# Side-chain replacements in a minibinder for an Asp23/Gls24 family protein

The target was an Asp23/Gls24 family envelope stress response protein from Allobranchiibius, possibly a single domain of it.

Target sequence: MSGQSVQVLTPGARNGPQRVEVIAQAVLATPGVQGLHAGKEHVVTYLPTRQVRGIREVEYGYDVHVVLARDCHLLLTVEAIRAAVQALAPGRVDVTVENVTARRRASSR

Starting binder sequence: MEEIEISLDDNLDDVVIKRFSRVTIKFEDEEAFKKSVNKIIEFLKEKGGKIEEEREKDGRYYIWIVKLGDLRIEIEAGGKGKLELFIFKEQ

Modelled complex:
Amino acid sequence: MSGQSVQVLTPGARNGPQRVEVIAQAVLATPGVQGLHAGKEHVVTYLPTRQVRGIREVEYGYDVHVVLARDCHLLLTVEAIRAAVQALAPGRVDVTVENVTARRRASSR
Amino acid sequence: MEEIEISLDDNLDDVVIKRFSRVTIKFEDEEAFKKSVNKIIEFLKEKGGKIEEEREKDGRYYIWIVKLGDLRIEIEAGGKGKLELFIFKEQ
């Protein structure tokens, strides 16, 4: 377990964590989300004792990078992610879906 | 969650969802890219979207402008296996 920062998947940020941590929990709880991903752009928010990957507060909102489960509906899942974030914080929400692949046979291991 | 309507702004805190959002989808292979582009366009049409413009930009991007209700969605399919949707609320 990533220790005291974020328990497995959904437990949460507690009293007064950065809003980013609360947002991360909501994103991870969204059906179809496999995880948060820093991507090649290194989207990370640093907190005193841990880091939250895949979410960053920017001047006018949030930048959210995710990996989605295979075969999920891309636009519907992105919409659910945006809605979950917007329920928690004002501002624009930009979503990046990383590493989408069509490989379904034995992957090219 | 199989039938969430595509509504990028109206039922939530409208004062927060200004008029612009960006969705980026990065693909690892061309098959995923082509299939996803087709699925996204078909989905938008199924929801009542109309293609108002389709063109090549700068010799490197294909662009669709889709009108869906009061949303204007500019979809850019560019090099490097990336699809970007820029979503505006008109009016």
């Amino acid at each position: 377990m990533s220790g005291q920062s974020v328990q497995v998947l959904t437990p949460g940020a507690r009293n007064g964590p950065q809003r980013v941590e609360v947002i991360a929990q909501a994103v991870l709880a969204t059906p179809g989300v496999q995880g948060l991903h820093a991507g090649k752009e290194h989207v990370v928010t640093y907190l005193p004792t841990r880091q939250v990957r895949g979410i960053r507060e920017v001047e006018y909102g949030y930048d959210v990078h995710v990996v989605l489960a295979r075969d999920c509906h891309l636009l519907l899942t992105v919409e659910a992610i945006r809605a979950a974030v917007q329920a928690l914080a004002p501002g624009r929400v930009d979503v990046t879906v990383e590493n989408v692949t069509a490989r379904r046979r034995a992957s090219s291991r | 969650m199989e039938e969430i309507e595509i509504s990028l702004d109206d039922n939530l805190d409208d004062v927060v969802i200004k008029r612009f959002s960006r969705v980026t989808i990065k693909f690892e292979d061309e098959e995923a890219f082509k299939k996803s582009v087709n699925k996204i366009i078909e989905f938008l049409k199924e929801k009542g979207g109309k293609i108002e413009e389709e063109r090549e930009k700068d010799g490197r991007y294909y662009i669709w402008i889709v009108k869906l209700g009061d949303l204007r969605i500019e979809i850019e399919a560019g090099g490097k296996g990336k699809l970007e949707l820029f979503i505006f609320k008109e009016q």

All structures and binding effects reported here were computed, not measured.

## Trial 1: V16W+E28H+F43S

V16W+E28H+F43S was predicted to bind far worse than the starting design, which served as the reference. Binder Glu28 had formed a salt bridge with target Arg103, and binder Phe43 had covered target His73, Leu75 and Leu76. The variant could not be placed reliably, so its contacts were unknown.

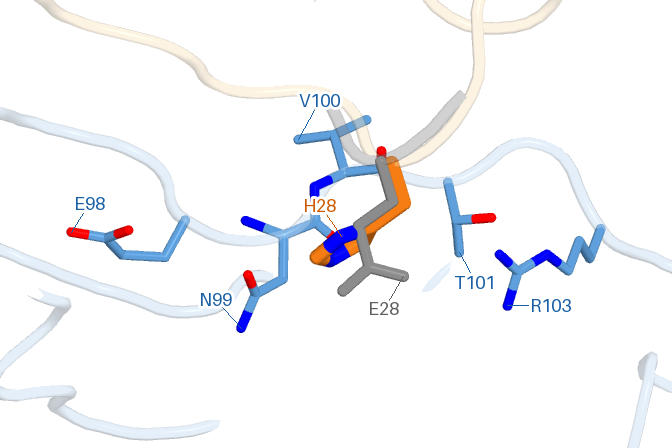
E28H overlaid on the reference pose near target Asn99, Val100 and Arg103, with the old side chain gray, the new one orange and target residues blue. Here and below, any dashes link polar atoms that lie close in one sampled model; the text goes by what most predictions agree on, which may be fewer bonds.

## Trial 2: S21A+S36V+F43I

Computed binding went down sharply with S21A+S36V+F43I. Alanine lost the hydrogen bonds that binder Ser21 had made to target Arg82 and the Val93 backbone. The binder moved, and neither Val36 nor Ile43 kept lasting contact with the target.

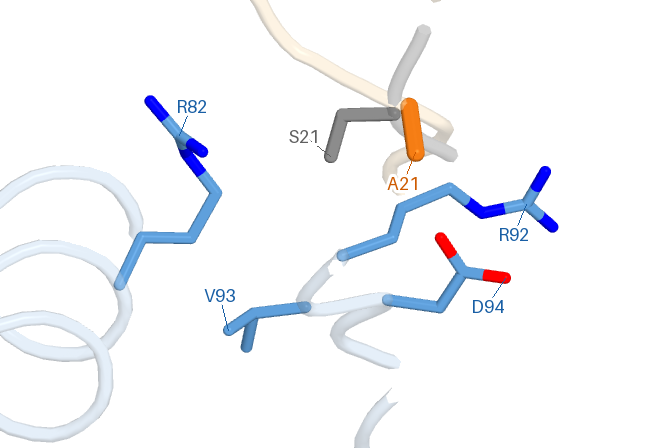
S21A beside target Arg82, Arg92, Val93 and Asp94.

## Trial 3: I6N+R22K

I6N+R22K was predicted to improve binding and became the reference. On the binder's first strand, Lys22 kept the backbone hydrogen bonds to target Asp94 and Val95 and added packing against Asp94. In the binder loop, Asn6 lost isoleucine's faint contact with target Glu79. The contributions could not be separated.

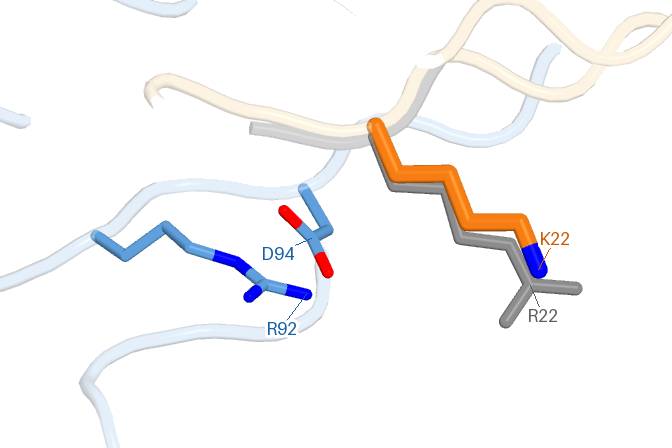
R22K beside target Arg92 and Asp94.

## Trial 4: D29S+E31D+F43L

D29S+E31D+F43L was predicted to diminish binding greatly. Binder Asp29 had hydrogen-bonded to target Thr101 and the Ala102 backbone, Glu31 had rested against Ala102, and Phe43 against Leu75 and Leu76. The binder changed position, and all three smaller side chains lost these contacts.

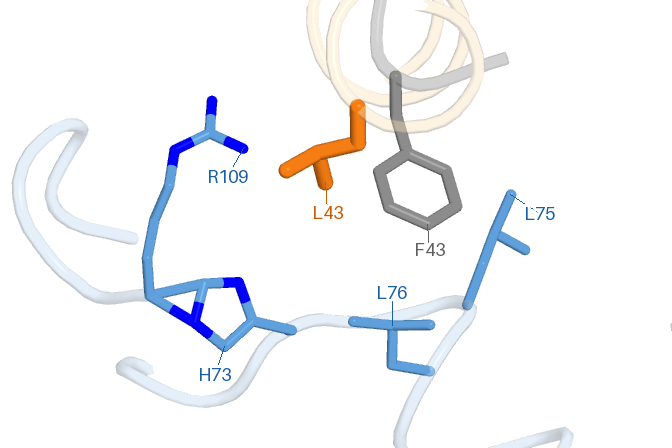
F43L near target His73, Leu75 and Leu76.

## Trial 5: D29K+I40M

With D29K+I40M, computed binding went down. Binder Met40 preserved isoleucine's contact with target Leu75, but Lys29 lost the bonds to target Thr101 and Ala102. Binder Lys26 also lost its backbone pairing with target Asn99 and Val100, suggesting that this end of the strand had loosened.

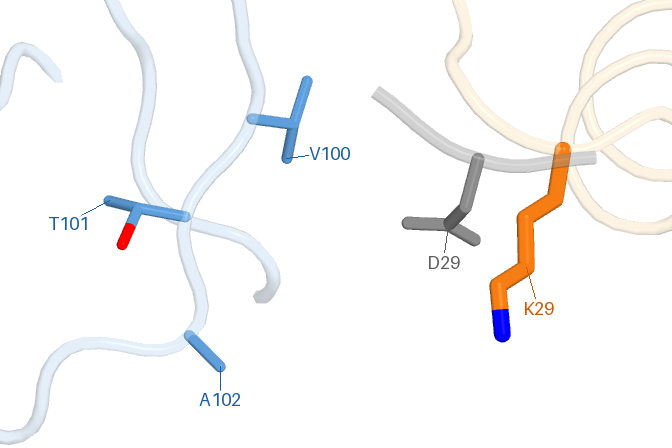
D29K near target Val100, Thr101 and Ala102.

## Trial 6: F20L+K26R+E31A

F20L+K26R+E31A left predicted binding about the same. Binder Arg26, still positively charged, retained the salt bridges to target Glu41 and Glu98 and the backbone pairing. Binder Leu20 gave up packing against target Arg82, and Ala31 only grazed target Ala102. The reference was retained.

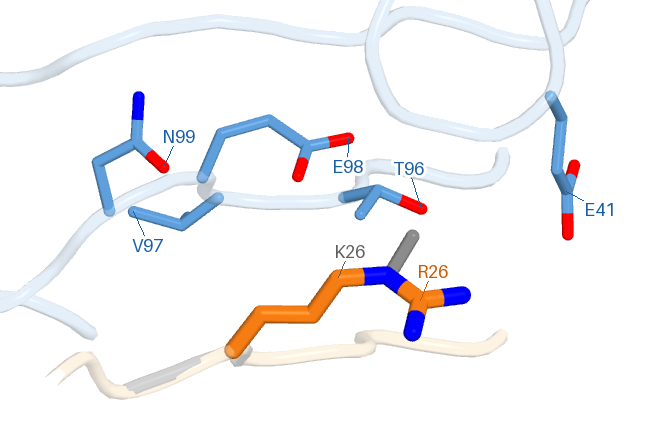
K26R near target Glu41, Val97, Glu98 and Asn99.

## Trial 7: V16W+F20Y+S36A

Computed binding hardly changed with V16W+F20Y+S36A, and the reference stayed. Binder Tyr20 lay against target Arg92 instead of Arg82, keeping an aromatic ring beside an arginine. Binder positions 16 and 36 had little or no target contact before or after. V16W alone therefore seemed an unlikely cause of the first trial's result.

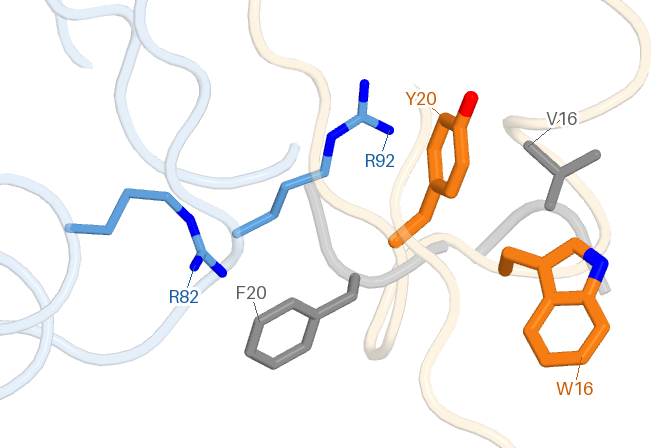
F20Y and V16W with target Arg82 and Arg92.

## Trial 8: V23I+A32L+K35A

V23I+A32L+K35A was predicted to bind about as well as the reference and was not kept. Binder Ile23 maintained the hydrophobic contact with target Val78. In the binder helix, Leu32 kept target Val100 and reached Arg70 but left Thr101 and Ala102, while position 35 remained outside the interface.

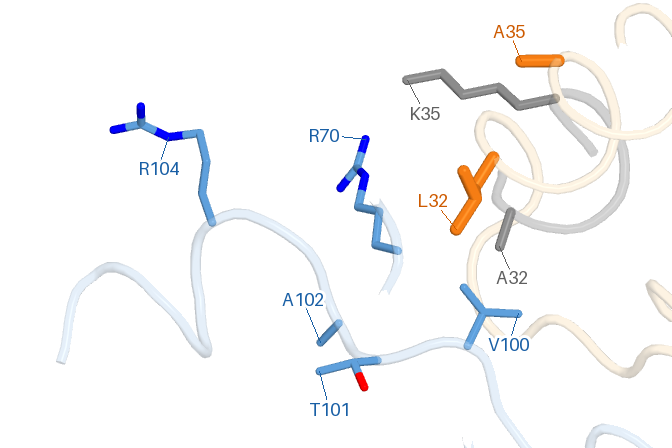
A32L and K35A with target Arg70, Val100, Thr101 and Ala102.

## Trial 9: R19F+K26W+F27M

R19F+K26W+F27M was predicted to impair binding. Binder Phe19 replaced a like-charge encounter with target Arg92 by packing, and Met27 still met target Val100. However, the uncharged binder Trp26 lost both salt bridges and its backbone bonds to target Asn99 and Val100, which may have outweighed any gain.

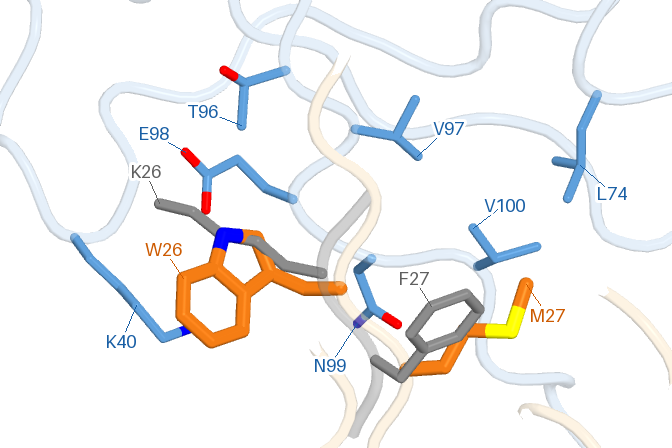
K26W and F27M near target Lys40, Val97, Glu98 and Val100.

## Trial 10: F20N+F27L+K35E

Predicted binding was much worse with F20N+F27L+K35E. The small, polar binder Asn20 lost the packing against target Arg82. Binder Leu27 still touched target Val100, and Glu35 made no lasting contact. The binder was displaced and its strand contacts thinned, including the backbone bond from Lys26 to target Asn99.

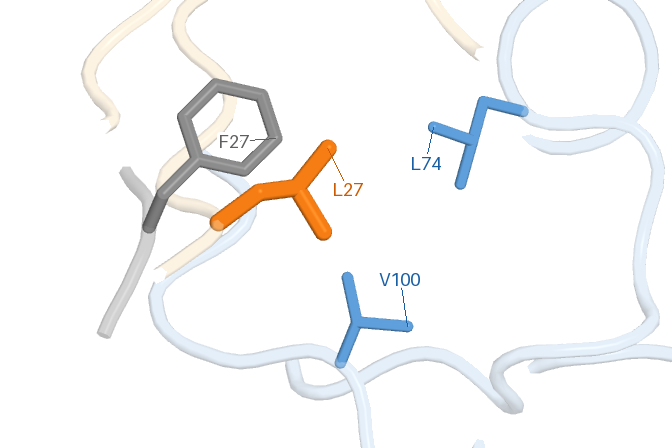
F27L beside target Leu74 and Val100.

## Trial 11: E28G+D29L

E28G+D29L caused a large drop in computed binding. Binder Gly28 lost the backbone bond to target Val100 and the packing against Asn99 and Thr101. Leucine could not reproduce the hydrogen bonds of binder Asp29. Binder Glu31 and Ala32 lost contacts too, consistent with a more flexible loop pulling away.

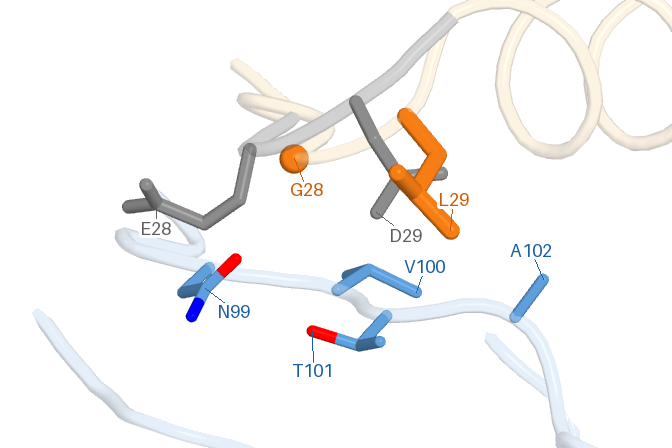
E28G and D29L near target Asn99, Val100, Thr101 and Ala102.

## Trial 12: K22N+E28K+A32F

K22N+E28K+A32F was predicted to boost binding and became the reference. Binder Asn22 kept lysine's contacts with target Asp94 and Val95. Binder Lys28 still lay against target Asn99 but lost the backbone bond to Val100. The large ring of binder Phe32 reached target Arg70 and Val100.

As the binder resettled, its Phe27 gained target Leu74 and its Lys26 lost the bridge to target Glu41. Added hydrophobic packing may have offset the losses, although leucine at position 32 had made similar contacts without a net gain.

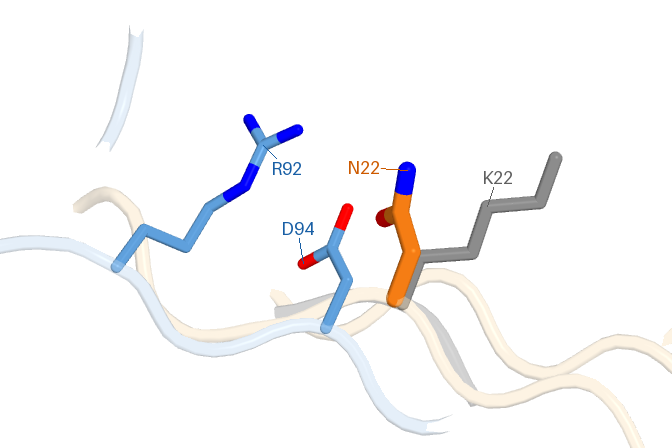
K22N beside target Arg92 and Asp94.

## Trial 13: F20N+F43Q+I87E

F20N+F43Q+I87E was predicted to bind worse. Binder Gln43 exchanged packing against target Leu75 and Leu76 for a hydrogen bond to His73, and binder Glu87 gained a salt bridge with target Arg82. These polar contacts apparently did not compensate for the losses: binder Asn20 again left Arg82, and Ser21 lost its bond to target Val93.

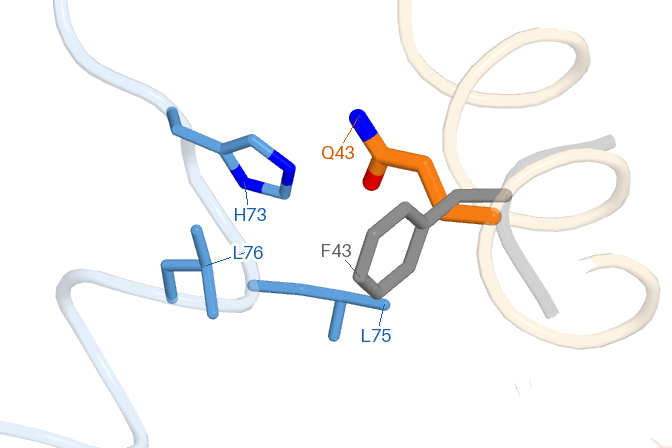
F43Q near target His73, Leu75 and Leu76.

## Trial 14: E31I+F43Q

Predicted binding was essentially unchanged by E31I+F43Q, which was not carried forward. Binder position 31 was clear of the target before and after, and Gln43 only brushed target Leu75 as the binder moved. Phe43 thus seemed dispensable in this reference, pointing to F20N or I87E in the preceding trial.

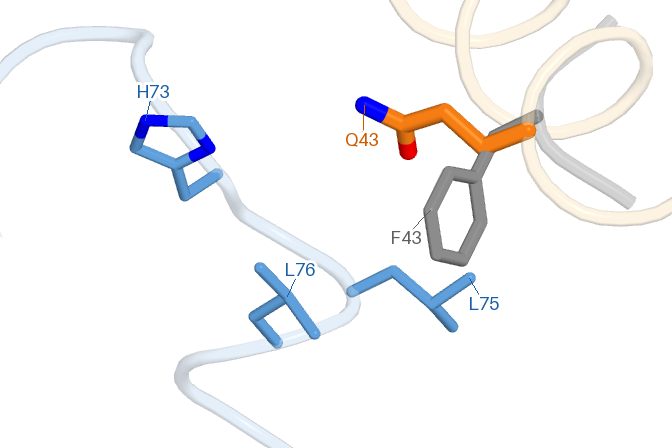
F43Q with target His73, Leu75 and Leu76.

## Trial 15: I4H+V23E+K26H

Computed binding fell steeply with I4H+V23E+K26H, and no dependable complex was obtained. In the reference, binder Ile4 was away from the target, Val23 met target Val78, and Lys26 bridged to target Glu98. Placing a charge against Val78 and removing the lysine's charge were both plausible causes.

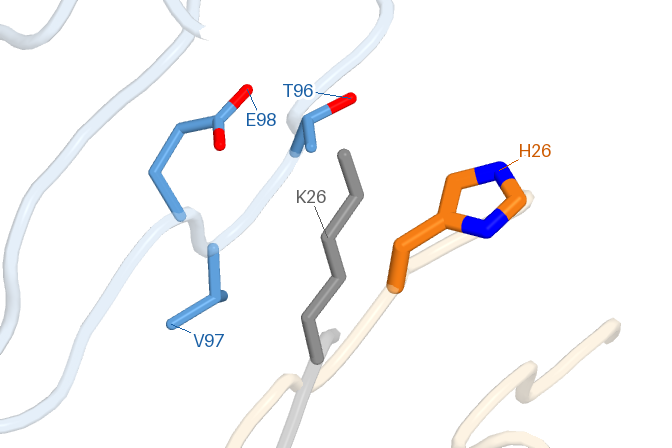
K26H near target Thr96, Val97 and Glu98.

## Trial 16: N6L+T24I+F32L

N6L+T24I+F32L was predicted to impair binding severely. Binder Leu6 stayed outside the interface, and Ile24 kept the backbone bonds to target Val95 and Val97 and the packing against Thr96. Binder Leu32 traded target Arg70 for Thr101 and Ala102 as the binder moved. Binder Lys26 even regained contacts, so the interface did not explain the loss.

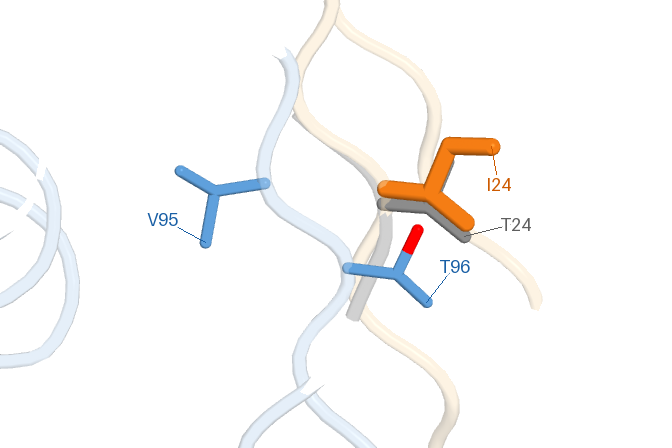
T24I beside target Val95 and Thr96.

## The final design

The best design came from trial 12 and differed from the start by I6N+R22N+E28K+A32F. It was predicted to bind far better than the start, with a confidently modelled interface.

Final binder sequence: MEEIENSLDDNLDDVVIKRFSNVTIKFKDEEFFKKSVNKIIEFLKEKGGKIEEEREKDGRYYIWIVKLGDLRIEIEAGGKGKLELFIFKEQ

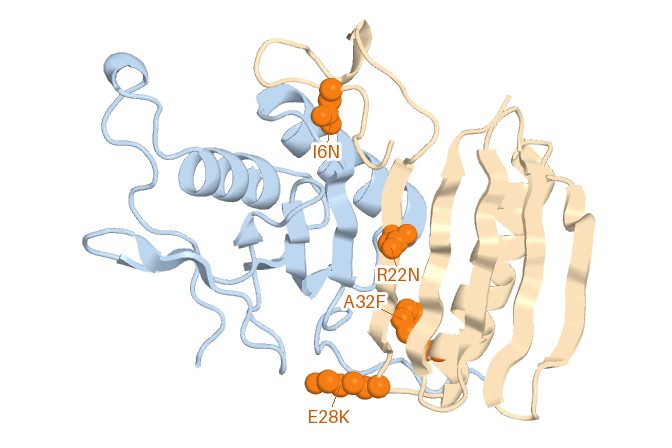
The final complex, with the target pale blue, the binder pale orange and side chains that differ from the start as orange spheres.

## What the target wants from a binder

The predictions favored a binder strand paired with the target's Val93–Val97 strand, through backbone hydrogen bonds from binder positions 22, 24 and 26. Along it, they favored an aromatic or leucine at 20, serine at 21 beside target Arg82 and Val93, valine or isoleucine at 23 against target Val78, and lysine or arginine at 26 facing target Glu98.

The favored hydrophobic contacts placed binder Phe27 against target Leu74, Phe32 against target Arg70 and Val100, and Ile40, Phe43 and Leu44 around target Leu75, although glutamine was tolerated at 43.

Replacements best avoided in the binder were asparagine at 20, a charge at 23, loss of the positive charge at 26, and removal of Phe27 or Asp29. Each appeared only in variants predicted to bind worse, but always alongside other replacements, so these preferences remained inferences.